Side-chain changes in a minibinder against a CheY-like receiver domain

The target is the CheY-like receiver domain of a bacterial response regulator: MIKTIFSQNECNTRLQDILPKRKNGMKREILVVDDEETIRYLFLNLFSESLYDVHTAGNAPEALQILKNNAIQVIFLDLKLFGMNGIALCRQIRQTTPLAIIHAITGWAALFDIEECRGAGFDDYFVKPLDMDLIALTVQESFKKLDRWKRH

The starting design is a 76-residue minibinder: MSEKEKRIERLLLRLDALEDIAENQNRRARRVANIPAFAERMRPDGPLGKQFREIYDQLQERIEETKEELRQALAE

Predicted complex (target, then binder):
Amino acid sequence: MIKTIFSQNECNTRLQDILPKRKNGMKREILVVDDEETIRYLFLNLFSESLYDVHTAGNAPEALQILKNNAIQVIFLDLKLFGMNGIALCRQIRQTTPLAIIHAITGWAALFDIEECRGAGFDDYFVKPLDMDLIALTVQESFKKLDRWKRH
Amino acid sequence: MSEKEKRIERLLLRLDALEDIAENQNRRARRVANIPAFAERMRPDGPLGKQFREIYDQLQERIEETKEELRQALAE
Repeated sequence: MIKTIFSQNECNTRLQDILPKRKNGMKREILVVDDEETIRYLFLNLFSESLYDVHTAGNAPEALQILKNNAIQVIFLDLKLFGMNGIALCRQIRQTTPLAIIHAITGWAALFDIEECRGAGFDDYFVKPLDMDLIALTVQESFKKLDRWKRH
Repeated sequence: MSEKEKRIERLLLRLDALEDIAENQNRRARRVANIPAFAERMRPDGPLGKQFREIYDQLQERIEETKEELRQALAE
């Protein structure tokens, strides 16, 4: 007989209710570019056992290498990556993958010191601390959007 | 370009960026509030509703600060 007294965590159930379960032969790839290991782990944990495969990069050269080797079209990109490199990286990715969906991640300090982001090609902006339920929703909607574009 | 003109240009670019982000956040908040899975958390006293309102308020405060800095730079 097992009695659970402290194991109930209904918040985690909500996260799993949003994400589609992994199915055989279905792969949807995501890239997360953030120099914070904690942020990279949040994305890896959120999408574990889902249909999404998460790649992480801590810097722009690593991110570009991953993009070269993989057909990734959904990207989360930290704005304060090597100073303003996140915006420059977004412009570079947009030029080579014009239909990529690129979401910005930002802290308050980087947000308040931002000097230019219009025209860089970001689809959405997320302010830290991240709500991982909103991230899950955003990923699902990003792939639905990409699926609509592929049908045309 | 003079140092004054460079400062004014940076302030204009910052203002444009902040307003774009604020508009983007408002669009997303309205959309998320209409999704049943998020409706309770998006209530005014819910955790996401409070977070979106805090983001909006802080962005508006920064926008007003940027406008004031721009006003001062133009007046010298």

All structures and binding outcomes described here are computed rather than measured. Residues cited with numbers above 100 belong to the target, and all others to the binder.

The site centres on a target strand, D123 to V127. On one side lies a helical stretch bearing W108, L111, F112, I114, E115 and R118. On the other, a loop carrying P129 and D131 leads into a helix bearing D133, L134, L137 and E141. Binder helix 1 runs past R118 and the strand, helix 2 meets the region around D133, and helix 3 extends from D131 to W108 and F112. Each trial is made on, and compared with, the best design so far, called the template. Changes are carried forward only where stated.

Trial 1 makes R41G+L48D, and predicted binding falls sharply. In the template, R41 on helix 2 forms salt bridges with D131 and D133, while L48 on helix 3 rests against D131. The variant cannot be placed reliably, but removing a positive charge and adding a negative one probably suits this acidic patch poorly.

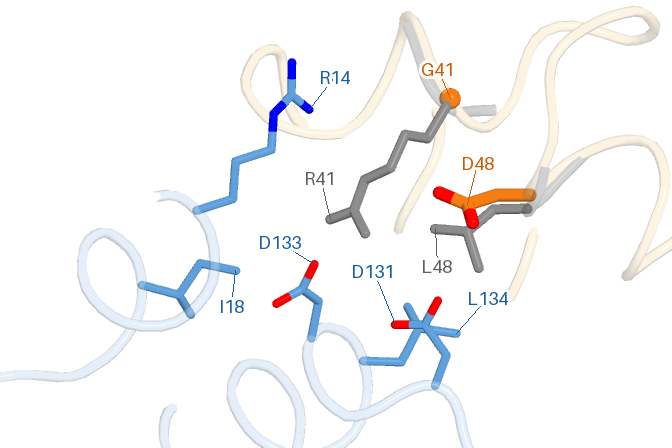
R41G+L48D is overlaid on the template's pose near target D131, D133 and L134, with old side chains gray, new ones orange and target residues blue. Only one of the repeated predictions is pictured each time, with dashes for its possible hydrogen bonds; the text counts only contacts that most of the models share.

In trial 2, the L13Y variant is predicted to engage the target less strongly than the template. On helix 1, leucine grazes E115, whereas tyrosine grazes G119. The binder shifts, gaining an R62 salt bridge to E115 but losing R10's packing against E115 and D20's hydrogen bond to Y125. The cost may lie in this wider rearrangement.

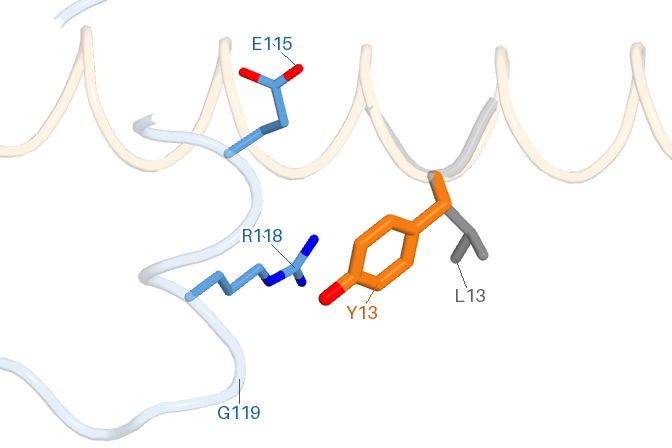
L13Y is shown near target E115, R118 and G119, with the old binder overlaid on the new pose.

According to the model, R14I in trial 3 likely diminishes binding greatly. R14 on helix 1 only brushes the stretch from F112 to E115, and the variant has no dependable pose. Lost attraction to D113 and E115 may contribute, but such light contacts do not explain so large an effect.

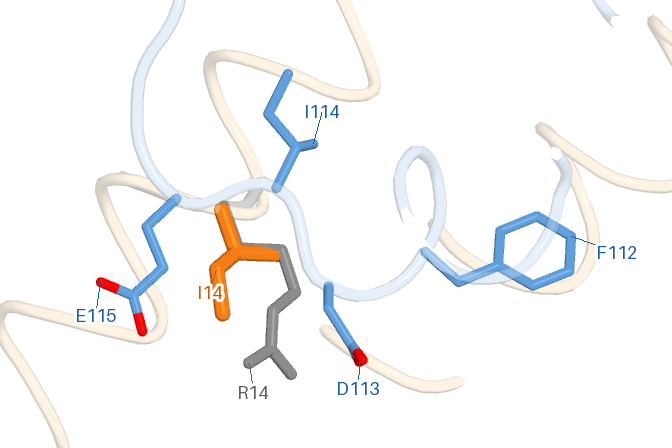
R14I is overlaid on the template's pose beside target F112 to E115.

Trial 4, N24D+Q25F, is predicted to be strongly affinity-reducing. On the template's helix 1, N24 hydrogen-bonds to D124 and Q25 to the backbone of Y125. The variant's placement is uncertain, but aspartate could repel D124, and a phenylalanine side chain cannot supply the bond to Y125.

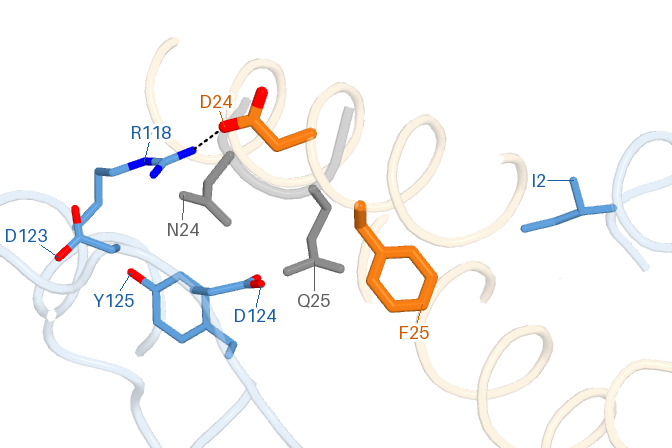
N24D+Q25F is shown with target R118, D123, D124 and Y125.

With I35V+Q58Y in place in trial 5, modelled binding drops steeply. In the template, loop residue I35 lies against L137, and Q58 on helix 3 against W108 and F112. Valine may be too short or tyrosine too bulky, although no reliable pose supports either reading.

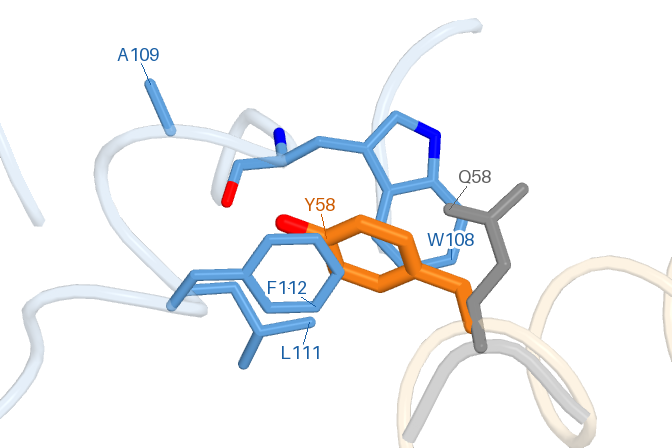
Q58Y is overlaid on the template's pose near target W108, L111 and F112.

The I55F+Y56I variant of trial 6 is predicted to engage the target more strongly and becomes the template. On helix 3, I55 contacts W108 and V127, while F55 also reaches L111, I114 and Y125. Position 56 makes no lasting contact in either form. The binder shifts, bringing A17 and L18 against E115. The larger ring plausibly fills a hydrophobic hollow, although neither change is tested alone.

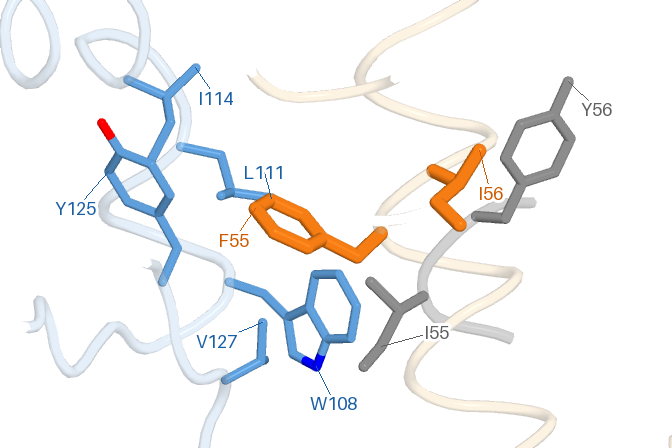
I55F+Y56I is shown with target W108, L111, I114, Y125 and V127.

In trial 7, the model indicates that Q25W+R41P likely weakens binding greatly. Q25 now hydrogen-bonds to D124; in a shifted pose, tryptophan instead bonds to the Y125 backbone and lies against F126 and L134. Proline gives up the salt bridges to D131 and D133 and may distort helix 2, which could outweigh the new packing.

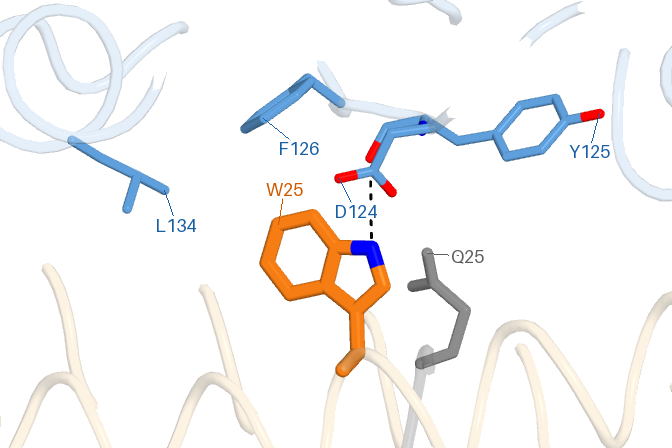
Q25W is shown with target D124, Y125, F126 and L134.

Trial 8, D20Q+R28Y, is computed to be strongly affinity-reducing. On the template's helix 1, D20 pairs with R118, while R28 pairs with D124, contacts F126 and hydrogen-bonds to the Y125 backbone. The variant has no trustworthy pose, but neutral replacements cannot keep either salt bridge, a possible cause of the loss.

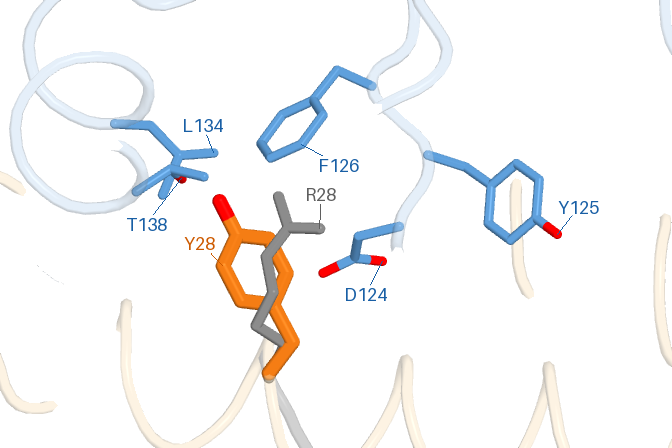
R28Y is overlaid on the template's pose near target D124, Y125 and F126.

With I21Q+V32E in trial 9, predicted binding falls far below the template's. Both helix 1 positions keep their partners, I114 and Y125 for position 21 and L134 for position 32. The binder shifts, however, and loses packing at E115, R118 and W108. Burying polar groups against these hydrophobic residues is probably costly.

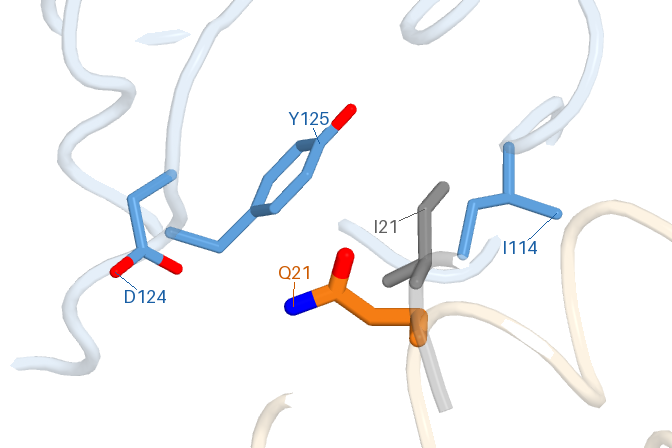
I21Q is shown with target I114, D124 and Y125.

The R62H variant of trial 10 is expected to bind less strongly than the template. From helix 3, R62 hydrogen-bonds to the backbones of L111 and F112 and forms a salt bridge with E115. Histidine only skims L111 and F112, apparently lacking the necessary reach and charge.

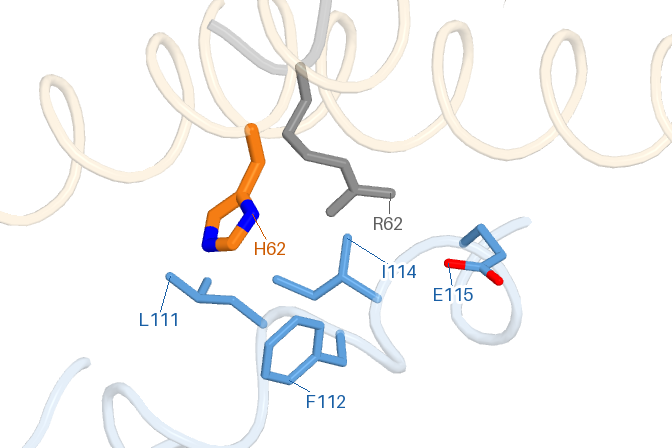
R62H is shown with target L111, F112 and E115.

By the model's account, L13Y+N24Q in trial 11 likely enhances binding, and both changes enter the template. Neither L13 nor N24 has a stable contact in the outgoing template. Y13 just brushes G119, while Q24 hydrogen-bonds to D124 and the D123 backbone. Glutamine's extra length is a plausible explanation, since L13Y alone fares worse on an earlier template, but N24Q is not tested separately.

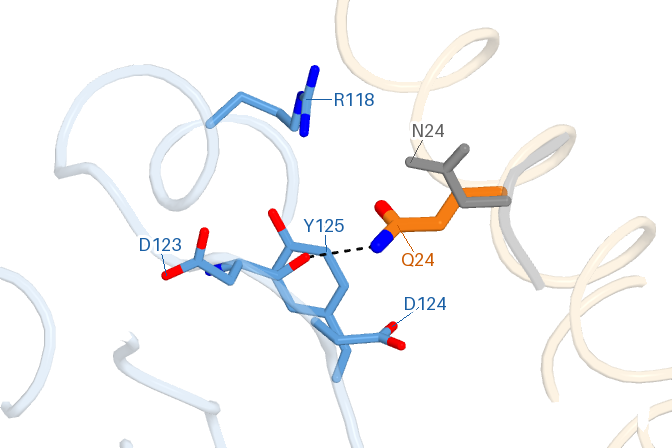
N24Q is shown with target R118, D123, D124 and Y125.

Trial 12, D20Y, is predicted to be about affinity-neutral, and the template is kept. D20 touches R118 only lightly here. Tyrosine packs against that arginine, but Q24 loses its hydrogen bond to D124, so gain and loss may cancel.

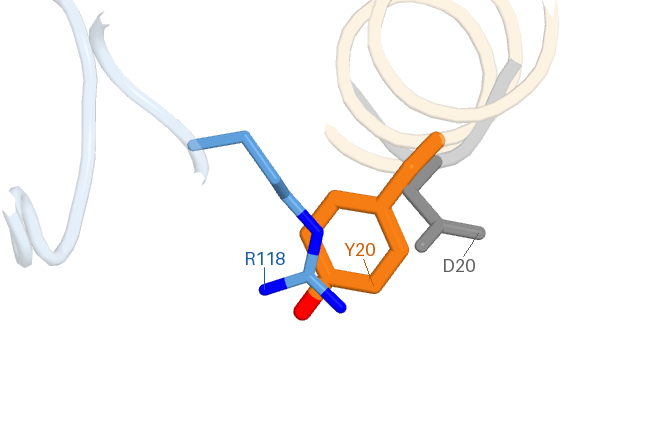
D20Y is shown with target R118.

With R41A in place in trial 13, computed binding falls. Alanine loses the salt bridges to D131 and D133, and F55 comes away from W108. New contacts from D16 to R118 and from I35 to L137 apparently do not compensate. This single change supports a role for positive charge at the acidic patch.

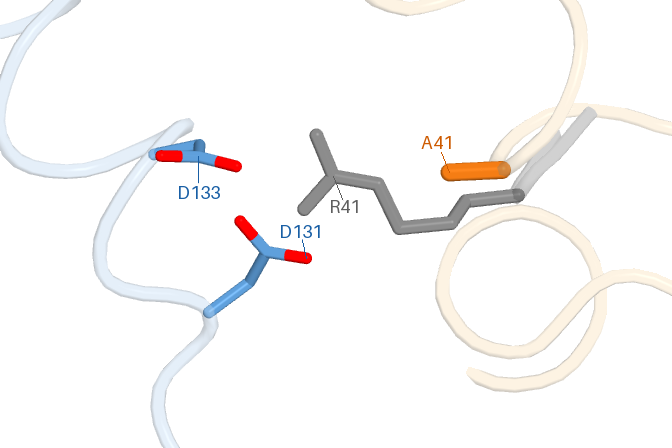
R41A is shown with target D131 and D133.

In trial 14, the F55S+L59F variant is predicted to engage the target far less strongly. F55 lies against W108, I114, Y125 and V127, whereas serine merely grazes W108 and V127. One turn along helix 3, L59's light touch on I114 gives way to F59 packing against W108 and L111. A ring there seems unable to replace the one at position 55.

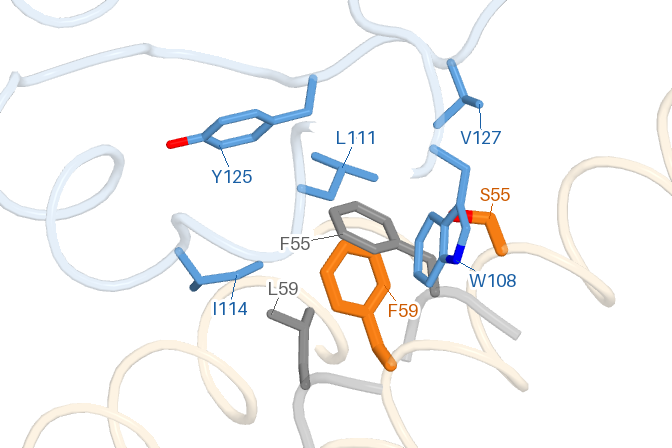
F55S+L59F is shown with target W108, L111, I114, Y125 and V127.

The model suggests that R41N+Q51V, in trial 15, greatly diminishes binding. Asparagine retains only a faint contact with D131 in place of the salt bridges. On helix 3, Q51 hydrogen-bonds to the backbones of V127 and P129, whereas nonpolar valine just brushes W108 and V127. Both losses may contribute.

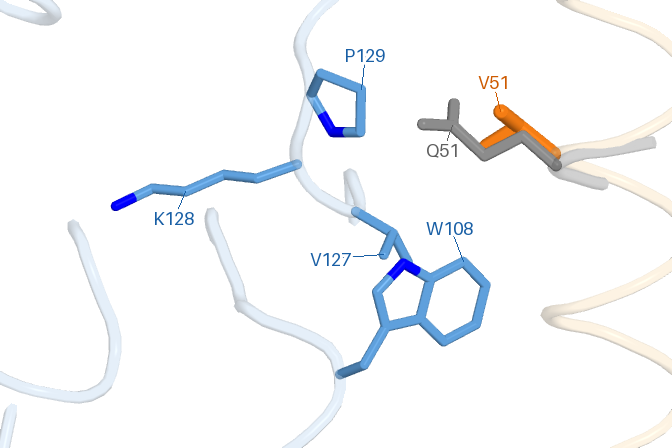
Q51V is shown with target W108, V127, K128 and P129.

Trial 16, R28K, is predicted to be affinity-enhancing and is carried forward. Lysine keeps the salt bridge to D124 and the hydrogen bond to the Y125 backbone, but loses the packing against F126. Its smaller charged tip may fit more easily, though the contacts do not explain the gain.

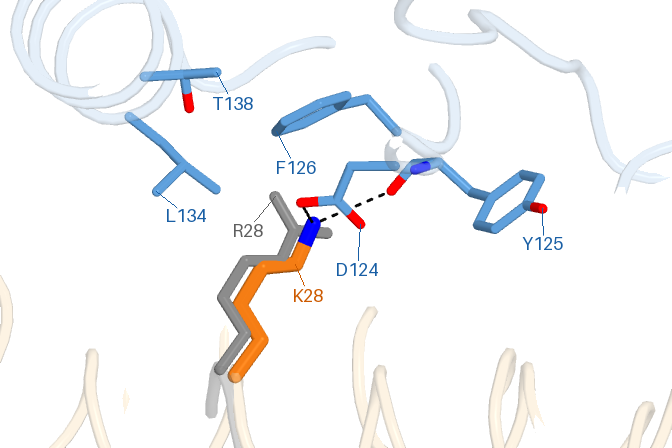
R28K is shown with target D124, Y125 and F126.

With I21F+Q24H in trial 17, predicted binding falls sharply. F21 contacts I114 and Y125 as isoleucine does, but F55 loses Y125, possibly through crowding. H24 keeps a hydrogen bond to D124 while losing glutamine's bond to the D123 backbone and its packing against Y125. The neighbouring Q25 also loses its bond to D124.

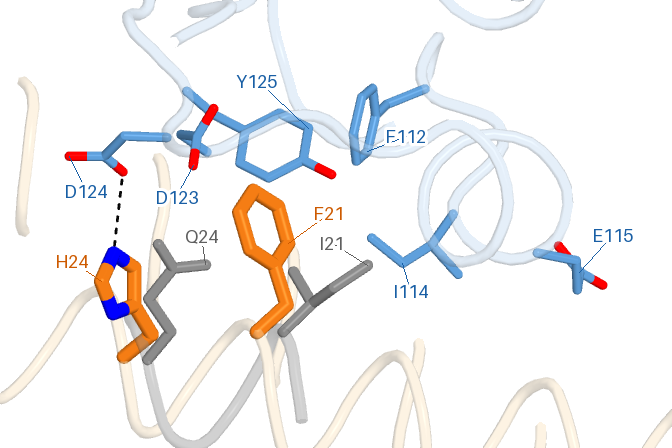
I21F+Q24H is shown with target I114, D123, D124 and Y125.

The best design carries L13Y+N24Q+R28K+I55F+Y56I and is predicted to bind far better than the start, with a confidently modelled interface: MSEKEKRIERLLYRLDALEDIAEQQNRKARRVANIPAFAERMRPDGPLGKQFREFIDQLQERIEETKEELRQALAE

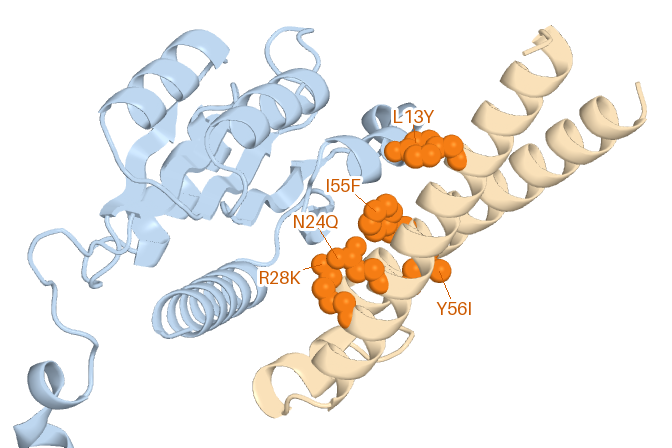
The final complex is shown with the target pale blue, the binder pale orange and side chains that differ from the start as orange spheres.

Overall, the predictions favor a hydrophobic centre bordered by matched charges and hydrogen bonds. At the centre, an aromatic residue at binder position 55 covers target W108, L111, Y125 and V127, and an aliphatic one at 21 meets I114 and Y125. Nearby, F38, L48 and F52 cover L134. Along the strand, the favored design uses glutamines at 24, 25 and 51 for hydrogen bonding, and lysine at 28 against D124. At the edges, the predictions favor arginine at 41 for D131 and D133, and at 14 and 62 near E115, while position 20 accepts aspartate or tyrosine beside R118. They disfavor replacing those arginines with shorter, neutral residues. On the weaker evidence of paired changes, they also disfavor acidic side chains facing D124 or D131, polar ones at 21, 32 or 55, and added bulk at 21 or 25.